# Reading a Nanobody Interface, One Mutation at a Time

The surface covered here is a patch of strands and loops. Greasy and aromatic side chains lie beside glutamines, a few charged residues and stretches of exposed backbone, so a binder has to offer both oily contact and well-placed hydrogen bonds. The patch belongs to an RHS repeat domain-containing protein from Enterobacteriaceae, and the binder is a nanobody. No experiment stands behind what follows: structures and effects on binding alike are computed.

Target sequence: ELRREYDELGRLIQETAPDGDITRYRYDNPHSDLPCATEDATDSRKTMTWSRYGQLLSFTDCSGYVTRYDHDRFGQMTAVHREEG

Starting binder sequence: QVQLQESGGGLVQAGGSLRLSCAASRSIFSGSNMNWYRQPPGMQRELVATIQPLGRTVYADSVKGRFTISRDRARNTVYLQMNSLKPEDTGVYYCNALKVNLPTGESEEYWGQGTQVTVSS

Computed backbone of the complex, before any changes:
Amino acid sequence: ELRREYDELGRLIQETAPDGDITRYRYDNPHSDLPCATEDATDSRKTMTWSRYGQLLSFTDCSGYVTRYDHDRFGQMTAVHREEG
Amino acid sequence: QVQLQESGGGLVQAGGSLRLSCAASRSIFSGSNMNWYRQPPGMQRELVATIQPLGRTVYADSVKGRFTISRDRARNTVYLQMNSLKPEDTGVYYCNALKVNLPTGESEEYWGQGTQVTVSS
């Protein structure tokens, strides 16, 4: 089963899959539980940006390709725009 | 494995109040848009209220000023306080979460089974 670890602020810092794959979550704002990056066991890094309301605006994969997300006024995702590699 | 579970529905007279609850797992609750939808009899499901990950609330015009969405982070629970209820508020109310899987950037959507709210005139 998937195993999760949390910091003292209750934020998710690591997930370990049943096969042993690890995802680490990094934070740059102590007042937010929205991560700025994830890293795998090889330190391959993905980054994300968030609106002031907590909607995911962009996701950059480890190769630097960016996905951008549009939202309606309720924060429901209405479009996904992927860079093609 | 992870569930959203609504409770608190029932029969209420017009002008009355009702509070709905939606219990979620910690992993869904954290970082998700948490939403209430309703489906009136014979009509399509409609979005009623949203609480966004950093706490902003947004409401459908038909309920603004009467309904309040809130959350309790310690209990991983979202509430919908419904005041000044009208017969047109009758319907099945669904809890919904929209969460992005951060390792992949893909969205995941979760639905509860719904709770009936009936407002008699």

Residues are numbered sequentially along each chain shown. In the starting model, the binder's CDR1 lies near the target's Y6, D33, Q55 and Q76. CDR2 runs along L34, Y53 and F74, and CDR3 reaches Y25, M48, W50 and L56. Each step below changes the current lead, meaning the best design so far. Try answering each question before reading on.

## Step 1: R26→A and L54→K

Q: Is the pair R26→A and L54→K likely to be harmful to binding?

A: Yes, likely harmful, and the predicted drop is large. In the current lead, R26 in CDR1 lies against the target's Y6 and hydrogen-bonds to the backbone of G10. L54 in CDR2 nestles against L34, Y53 and G54 and shares a backbone hydrogen bond with Y53. The variant has no trustworthy modelled placement, so its new contacts can't be read. Lysine's charge probably suits greasy L34 poorly, but the pair doesn't show which mutation matters more. The lead is unchanged.

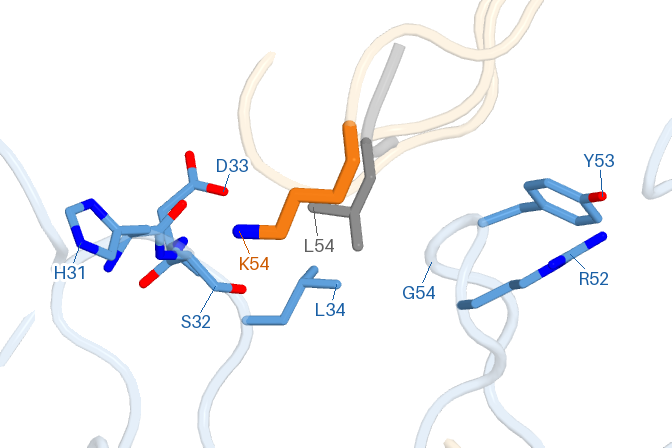
Close-up of L54→K laid onto the earlier design's pose, with the old side chain in gray, the new one in orange and the target's residues, including L34, Y53 and G54, in blue. Throughout, dashed lines are the polar contacts of just the one model drawn; only those that persist from model to model count as bonds in the text.

## Step 2: L54→I and V100→K

Q: Any binding benefit from L54→I together with V100→K?

A: None. It's a predicted liability, and a large one. L54 holds the CDR2 contacts described above, while V100 in CDR3 rests against the target's L56. The model again fails to settle on a reliable pose. One plausible reason is that lysine brings a charge to a spot where V100 had met a greasy side chain. L54→I changes at the same time, so the blame can't be divided. The starting design stays in the lead.

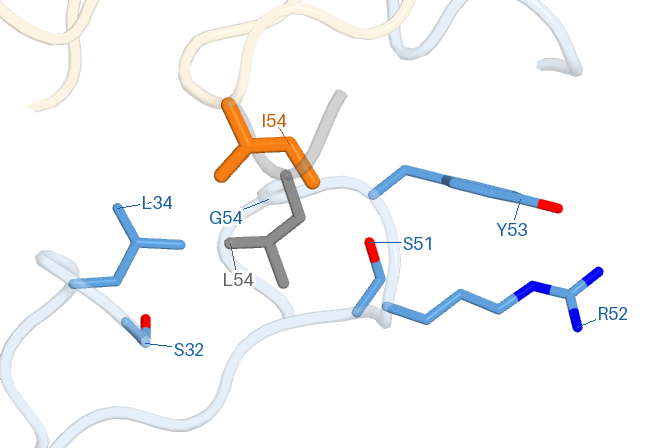
Close-up of L54→I, with the target's L34, R52, Y53 and G54 among the residues drawn.

## Step 3: R26→A and L54→A

Q: I would appreciate it if you could let me know whether the R26→A and L54→A substitutions tend to improve or spoil binding to the target.

A: They tend to spoil it, by prediction, though the loss is plain rather than large. Both side chains are cut back to a single methyl group. Alanine is probably too small to fill leucine's place beside the target's L34 and Y53, and it can't replace the polar reach of R26 either. The variant's pose is too uncertain to confirm which contacts vanish, and the two effects remain tangled. Neither mutation is kept.

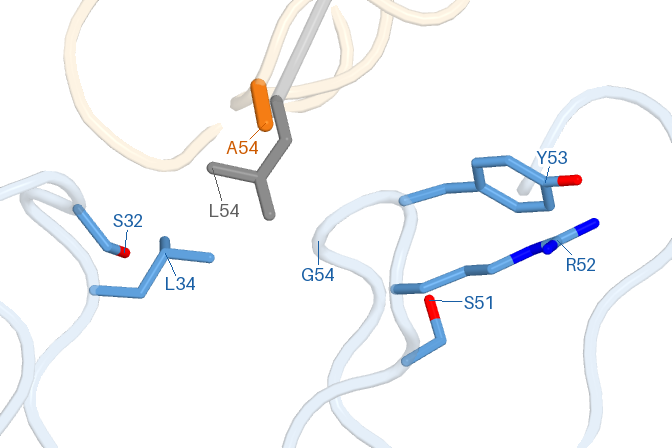
Close-up of L54→A laid onto the earlier design's pose, with the target's L34, Y53 and G54 among the residues drawn.

## Step 4: R26→F and N35→A

Q: Can I order R26→F with N35→A without worrying about losing binding?

A: Yes, binding is predicted to hold about steady. F26 makes no lasting contact with the target, and A35 gives up the CDR1 hydrogen bond that N35 made to the target's Q76. Elsewhere, the binder's Y37 and N96 now hydrogen-bond to Q76, and L98 meets M77. Against that, N33 loses its bond to Q55, V58 its contact with R73, and L102 its contact with M48. These gains and losses may roughly cancel. With no improvement, the pair is not carried forward.

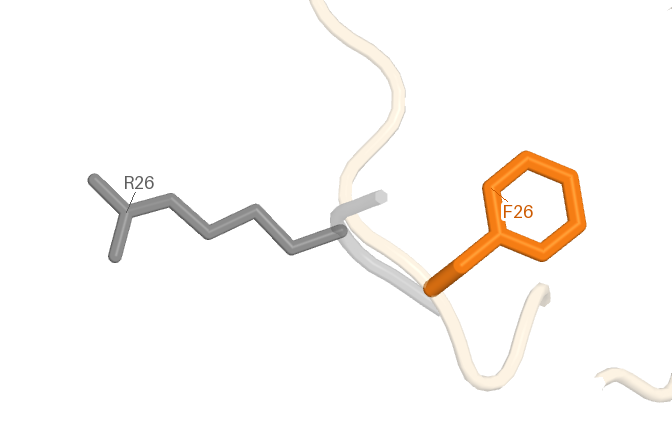
Close-up of R26→F, with the old binder laid onto the new pose; no target residue is close enough to be drawn.

## Step 5: N33→D and R56→Y

Q: Would N33→D plus R56→Y be a gain or a loss for binding to the target?

A: A loss, and a large one in the prediction. N33 sits in CDR1, where its side chain hydrogen-bonds to the target's Q55 and to the backbone of F74 while touching G75. R56 in CDR2 lies against Y53. No dependable placement emerges for the variant. Aspartate is close to asparagine in size but negatively charged, so it may not replace the neutral side chain's bonds. The pair alone can't assign the fault, and the lead stands.

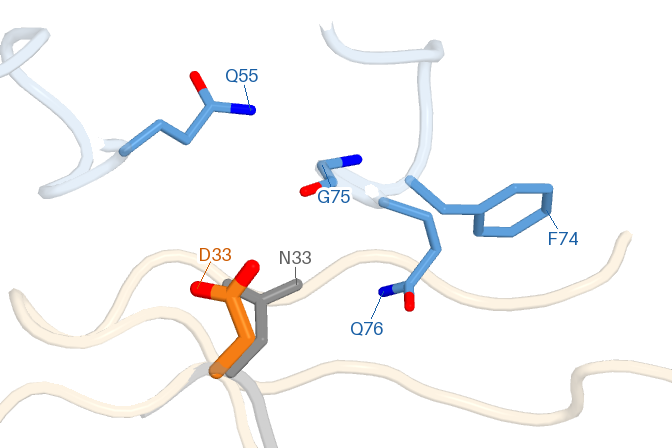
Close-up of N33→D, with the target's Q55, F74, G75 and Q76 drawn.

## Step 6: V100→P and E108→Y

Q: Is V100→P with E108→Y likely to be harmful to binding?

A: No, likely beneficial, according to the model. Both positions are in CDR3. V100 touches only the target's L56, whereas P100 rests against W50 as well. Residue 108 has no lasting target contact before or after. The binder's Q52 also gains contact with Y53. Proline's compact, greasy ring plausibly suits the aromatic face of W50, though the pair doesn't prove that P100 earns the gain. Both mutations are carried forward in a new current lead.

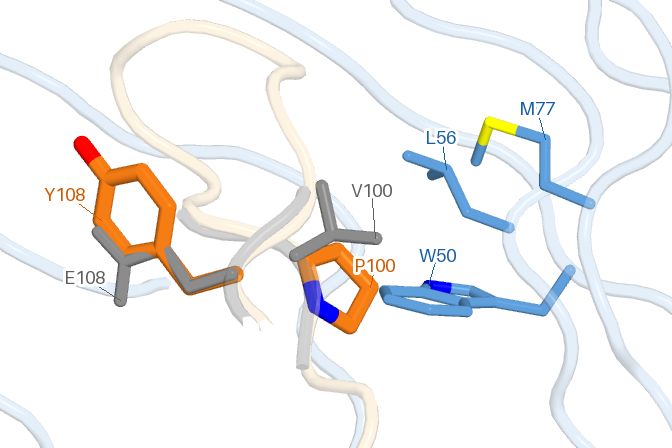
Close-up of V100→P and E108→Y, with the target's W50, L56 and M77 drawn.

## Step 7: N33→D and Y59→D

Q: Any binding benefit from N33→D together with Y59→D?

A: None. It's a liability by prediction, of plain size. D33 is left with only marginal contact with the target's Q55, F74 and G75, where N33 had hydrogen bonds. Y59, at the end of CDR2, had bonded through its backbone to R73; D59 only grazes R73 and F74. The binder's N35 also loses its bond to Q76, and Q52 its bonds to the backbone of R73 and F74. The added negative charges seem to win nothing in return, though their effects can't be separated. The lead from step 6 remains.

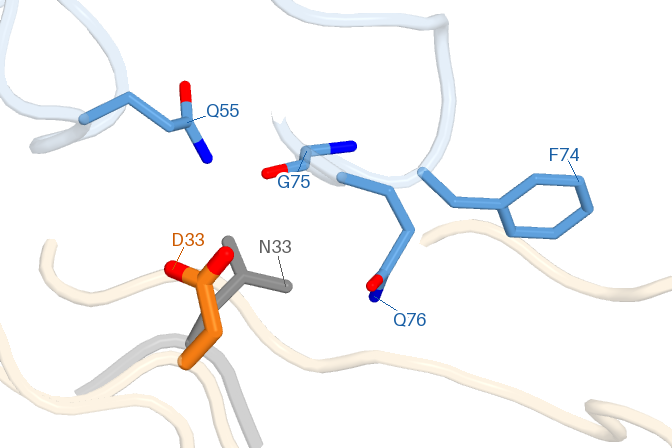
Close-up of N33→D, with the target's Q55, F74, G75 and Q76 drawn.

## Step 8: S107→E

Q: I would appreciate it if you could let me know whether the S107→E substitution tends to improve or spoil binding to the target.

A: It tends to improve it, in the model's estimate. S107 is in CDR3 and has only a glancing contact with the target's M77; E107 rests firmly against it. The longer side chain probably covers more of the methionine. Around it, Y37 gains a hydrogen bond to Q76 and L98 a contact with the same residue, while N35 loses its bond to Q76 and Q52 its bond to the backbone of F74. This mutation is made alone, so the predicted gain is its own. E107 joins the current lead.

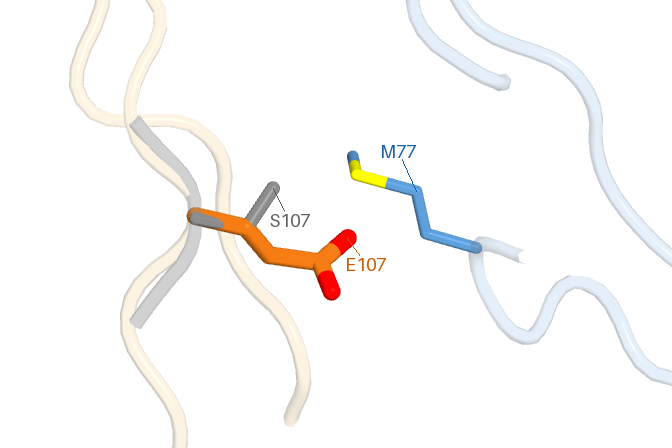
Close-up of S107→E, with the target's M77 drawn.

## Step 9: G31→S and R56→V

Q: Can I order G31→S with R56→V without worrying about losing binding?

A: No, binding is predicted to drop, by a plain amount. That is surprising from the contacts alone. In CDR1, S31 gains a hydrogen bond to the backbone of the target's D33, where G31 had only grazed L34. In CDR2, V56 still touches Y53, as R56 did, and N35 recovers its bond to Q76. Nothing listed accounts for the decline, and neither mutation can be singled out. The lead from step 8 stays.

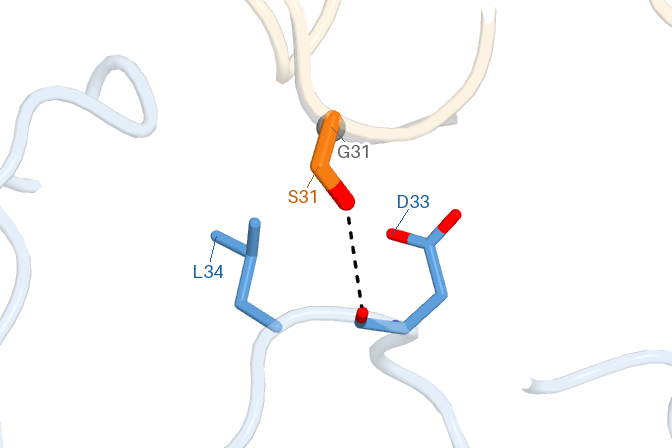
Close-up of G31→S, with the target's D33 and L34 drawn.

## Step 10: G31→S and P103→V

Q: Would G31→S plus P103→V be a gain or a loss for binding to the target?

A: A gain, by prediction. S31 again hydrogen-bonds to the backbone of the target's D33, and N35 again reaches Q76. In CDR3, V103 keeps the contact with T23 that P103 had, and neighboring L102 gains a backbone hydrogen bond to T38. The extra hydrogen bonds may explain the improvement, but the pair leaves the credit shared. Since step 9 also contains G31→S, the contrast hints that R56→V was the weaker partner there. Both new mutations enter the current lead.

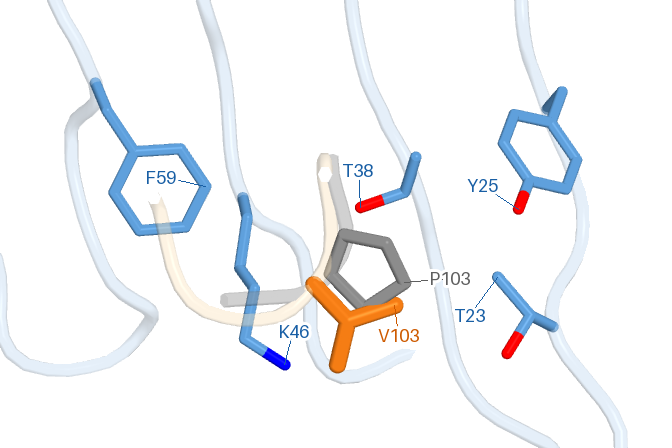
Close-up of P103→V, with the target's T23, T38 and K46 among the residues drawn.

## Step 11: S27→R and L54→I

Q: Is S27→R with L54→I likely to be harmful to binding?

A: Yes, likely harmful, with a large predicted loss. S27, in CDR1, lies against the target's R4. R27 still does, and it forms a salt bridge with E15, but it also sets two positive charges close together. In CDR2, I54 meets R52 and Y53 but gives up L34, G54 and the backbone bond with Y53. S31 gains a bond to D33, while N33 loses contact with G75. Repulsion between R27 and R4 may contribute; the pair can't show how much. The lead is unchanged.

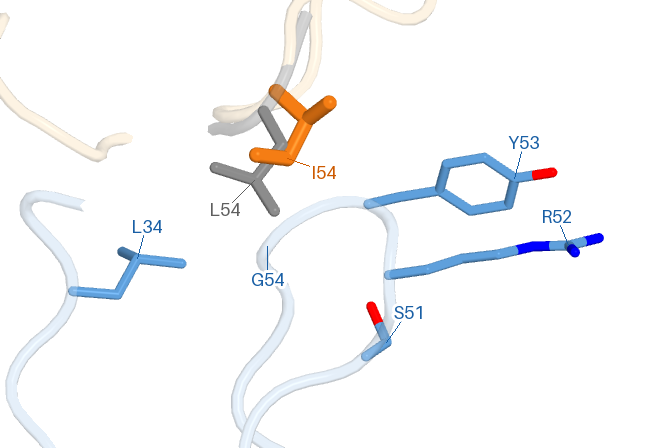
Close-up of L54→I, with the target's L34, R52, Y53 and G54 among the residues drawn.

## Step 12: L102→D and T104→I

Q: Any binding benefit from L102→D together with T104→I?

A: None. It's a severe liability in the prediction. L102 is the greasy anchor of CDR3, touching the target's Y25, P35, M48 and W50, with a backbone hydrogen bond to T38. T104 only brushes F59. The variant yields no pose worth trusting. A negative charge is probably a poor substitute for leucine among such greasy neighbors, although T104→I may add to the damage. Neither mutation is kept.

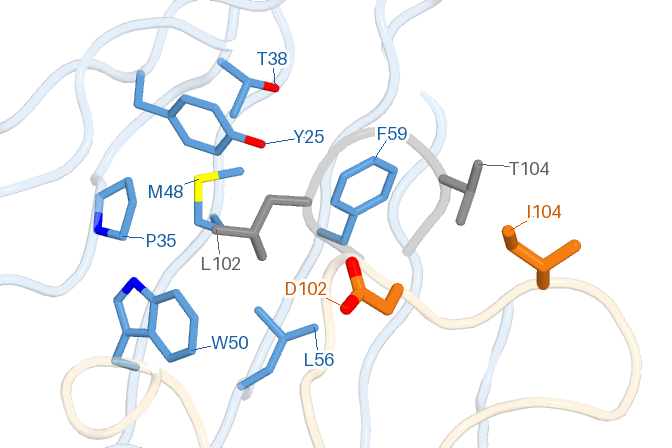
Close-up of L102→D and T104→I laid onto the earlier design's pose, with the target's Y25, P35, M48, W50 and F59 among the residues drawn.

## Step 13: Q52→I

Q: I would appreciate it if you could let me know whether the Q52→I substitution tends to improve or spoil binding to the target.

A: It tends to spoil it, by a plain predicted margin. Q52 in CDR2 hydrogen-bonds to the backbone of the target's R73. I52 touches Y53 and Q55 instead, and being purely greasy it can't restore that bond. In CDR1, R26 loses its bond to the backbone of G10, and N33 exchanges its bond to Q55 and its contact with G75 for a bond to G75's backbone. With only one mutation made, the predicted loss belongs to Q52→I. The lead stays put.

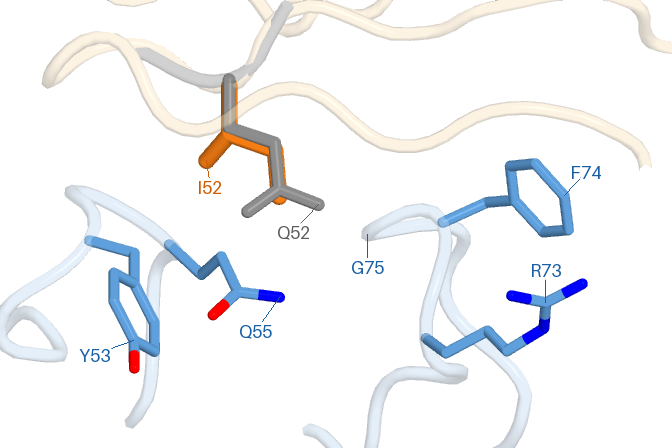
Close-up of Q52→I, with the target's Y53, Q55 and R73 among the residues drawn.

## Step 14: N33→D and Y59→E

Q: Can I order N33→D with Y59→E without worrying about losing binding?

A: No, binding is predicted to drop plainly. D33 keeps its hydrogen bond to the target's Q55 but loses the one to the backbone of F74 and the contact with G75. Residue 59 only skims R73 and F74 either way. T50 and Q52 gain bonds to the backbone of F74, and Q52 meets Q55, yet Q52 lets go of R73's backbone, and Y37 and L98 both lose Q76. The charged D33 seems a poorer fit than neutral N33, with Y59→E as a possible accomplice. The lead holds.

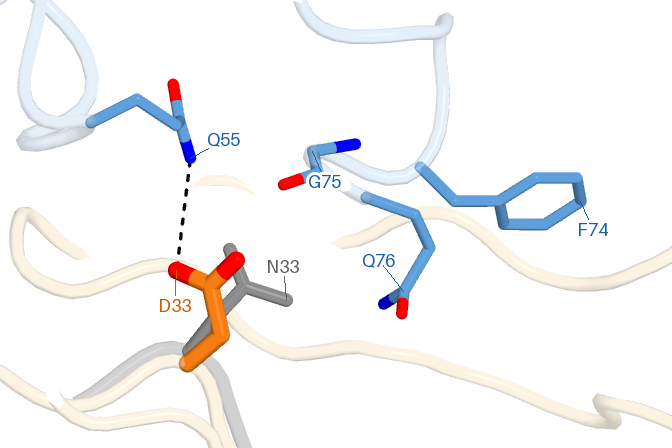
Close-up of N33→D, with the target's Q55, F74, G75 and Q76 drawn.

## Step 15: I28→V and R56→Y

Q: Would I28→V plus R56→Y be a gain or a loss for binding to the target?

A: Neither one; predicted binding stays about the same. Residue 28, in CDR1, has no lasting target contact as isoleucine or as valine. In CDR2, Y56 rests against the target's Y53 just as R56 did, and an aromatic ring is a reasonable partner for another. Because R56→Y is tolerated here, suspicion for the large loss in step 5 shifts toward N33→D, though the lead has changed since then. Without an improvement, the pair is set aside.

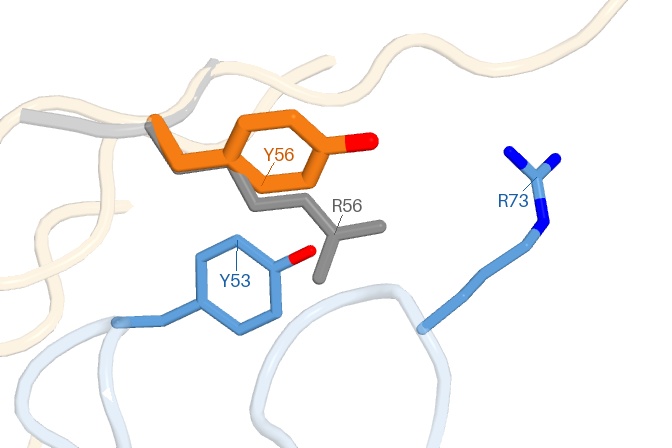
Close-up of R56→Y, with the target's Y53 and R73 drawn.

## Step 16: L54→W and L102→A

Q: Is L54→W with L102→A likely to be harmful to binding?

A: Yes, likely harmful, and by a large predicted margin. W54 touches the target's S32, L34, Y53 and G54 but loses the backbone bond with Y53. A102 keeps its backbone bond to T38 and its contact with M48, but not Y25, P35 or W50. N33 also loses Q55 and G75, and Y37 loses Q76. Alanine is probably too small to fill leucine's place in CDR3, though W54 may share the blame. Neither mutation is adopted.

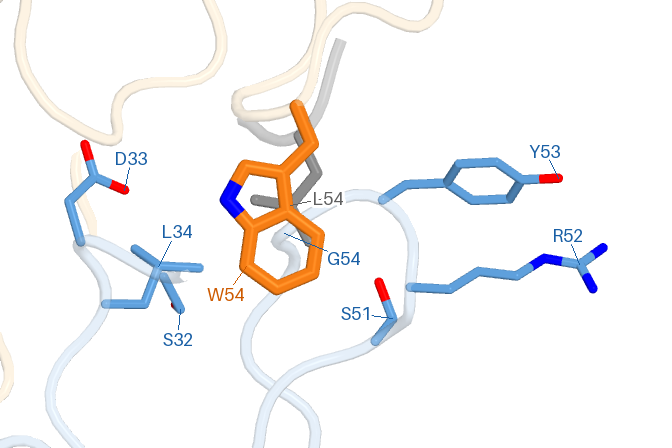
Close-up of L54→W, with the target's L34, R52, Y53 and G54 among the residues drawn.

## The design that leads overall

The best design is the one from step 10. It carries G31→S, V100→P, P103→V, S107→E and E108→Y, and its predicted binding is far better than that of the start, with a confidently modelled interface.

Final binder sequence: QVQLQESGGGLVQAGGSLRLSCAASRSIFSSSNMNWYRQPPGMQRELVATIQPLGRTVYADSVKGRFTISRDRARNTVYLQMNSLKPEDTGVYYCNALKPNLVTGEEYEYWGQGTQVTVSS

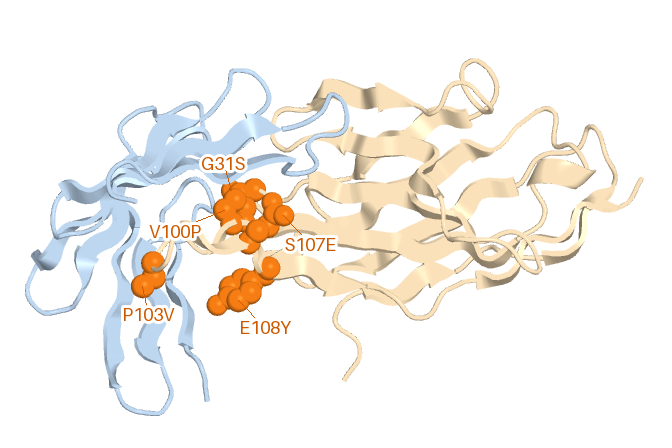
The whole final complex, with the target in pale blue, the binder in pale orange and the side chains that differ from the start as orange spheres.

## What this target wants from a binder

The predictions favor a greasy CDR3 centered on L102, which meets the target's Y25, P35, M48 and W50. Both the charged and the shortened replacement come with large predicted losses, though always beside a second mutation. Next to it, P100 suits W50 and L56, and V103 sits well against T23; both arrive in pairs, so their credit is shared. The clearest gain is E107, whose longer side chain covers M77.

In CDR2, leucine at 54 looks best beside L34 and Y53. Lysine, alanine, isoleucine and tryptophan all accompany losses, but never alone. Q52 should stay polar, since isoleucine by itself lowers predicted binding. Position 56 is more forgiving: tyrosine can stand in for arginine against Y53, while valine is doubtful.

In CDR1, a neutral N33 is favored for Q55 and the backbone of F74, as aspartate appears in three losing pairs. S31 offers a useful bond to the backbone of D33, although it features in one losing pair as well as a winning one. The predictions also advise against adding positive charge at position 27, close to the target's R4. R26 may be less essential than its contacts suggest, since R26→F with N35→A leaves predicted binding about level.

Contacts are a guide rather than a verdict: step 9 gains hydrogen bonds and still falls behind in the prediction.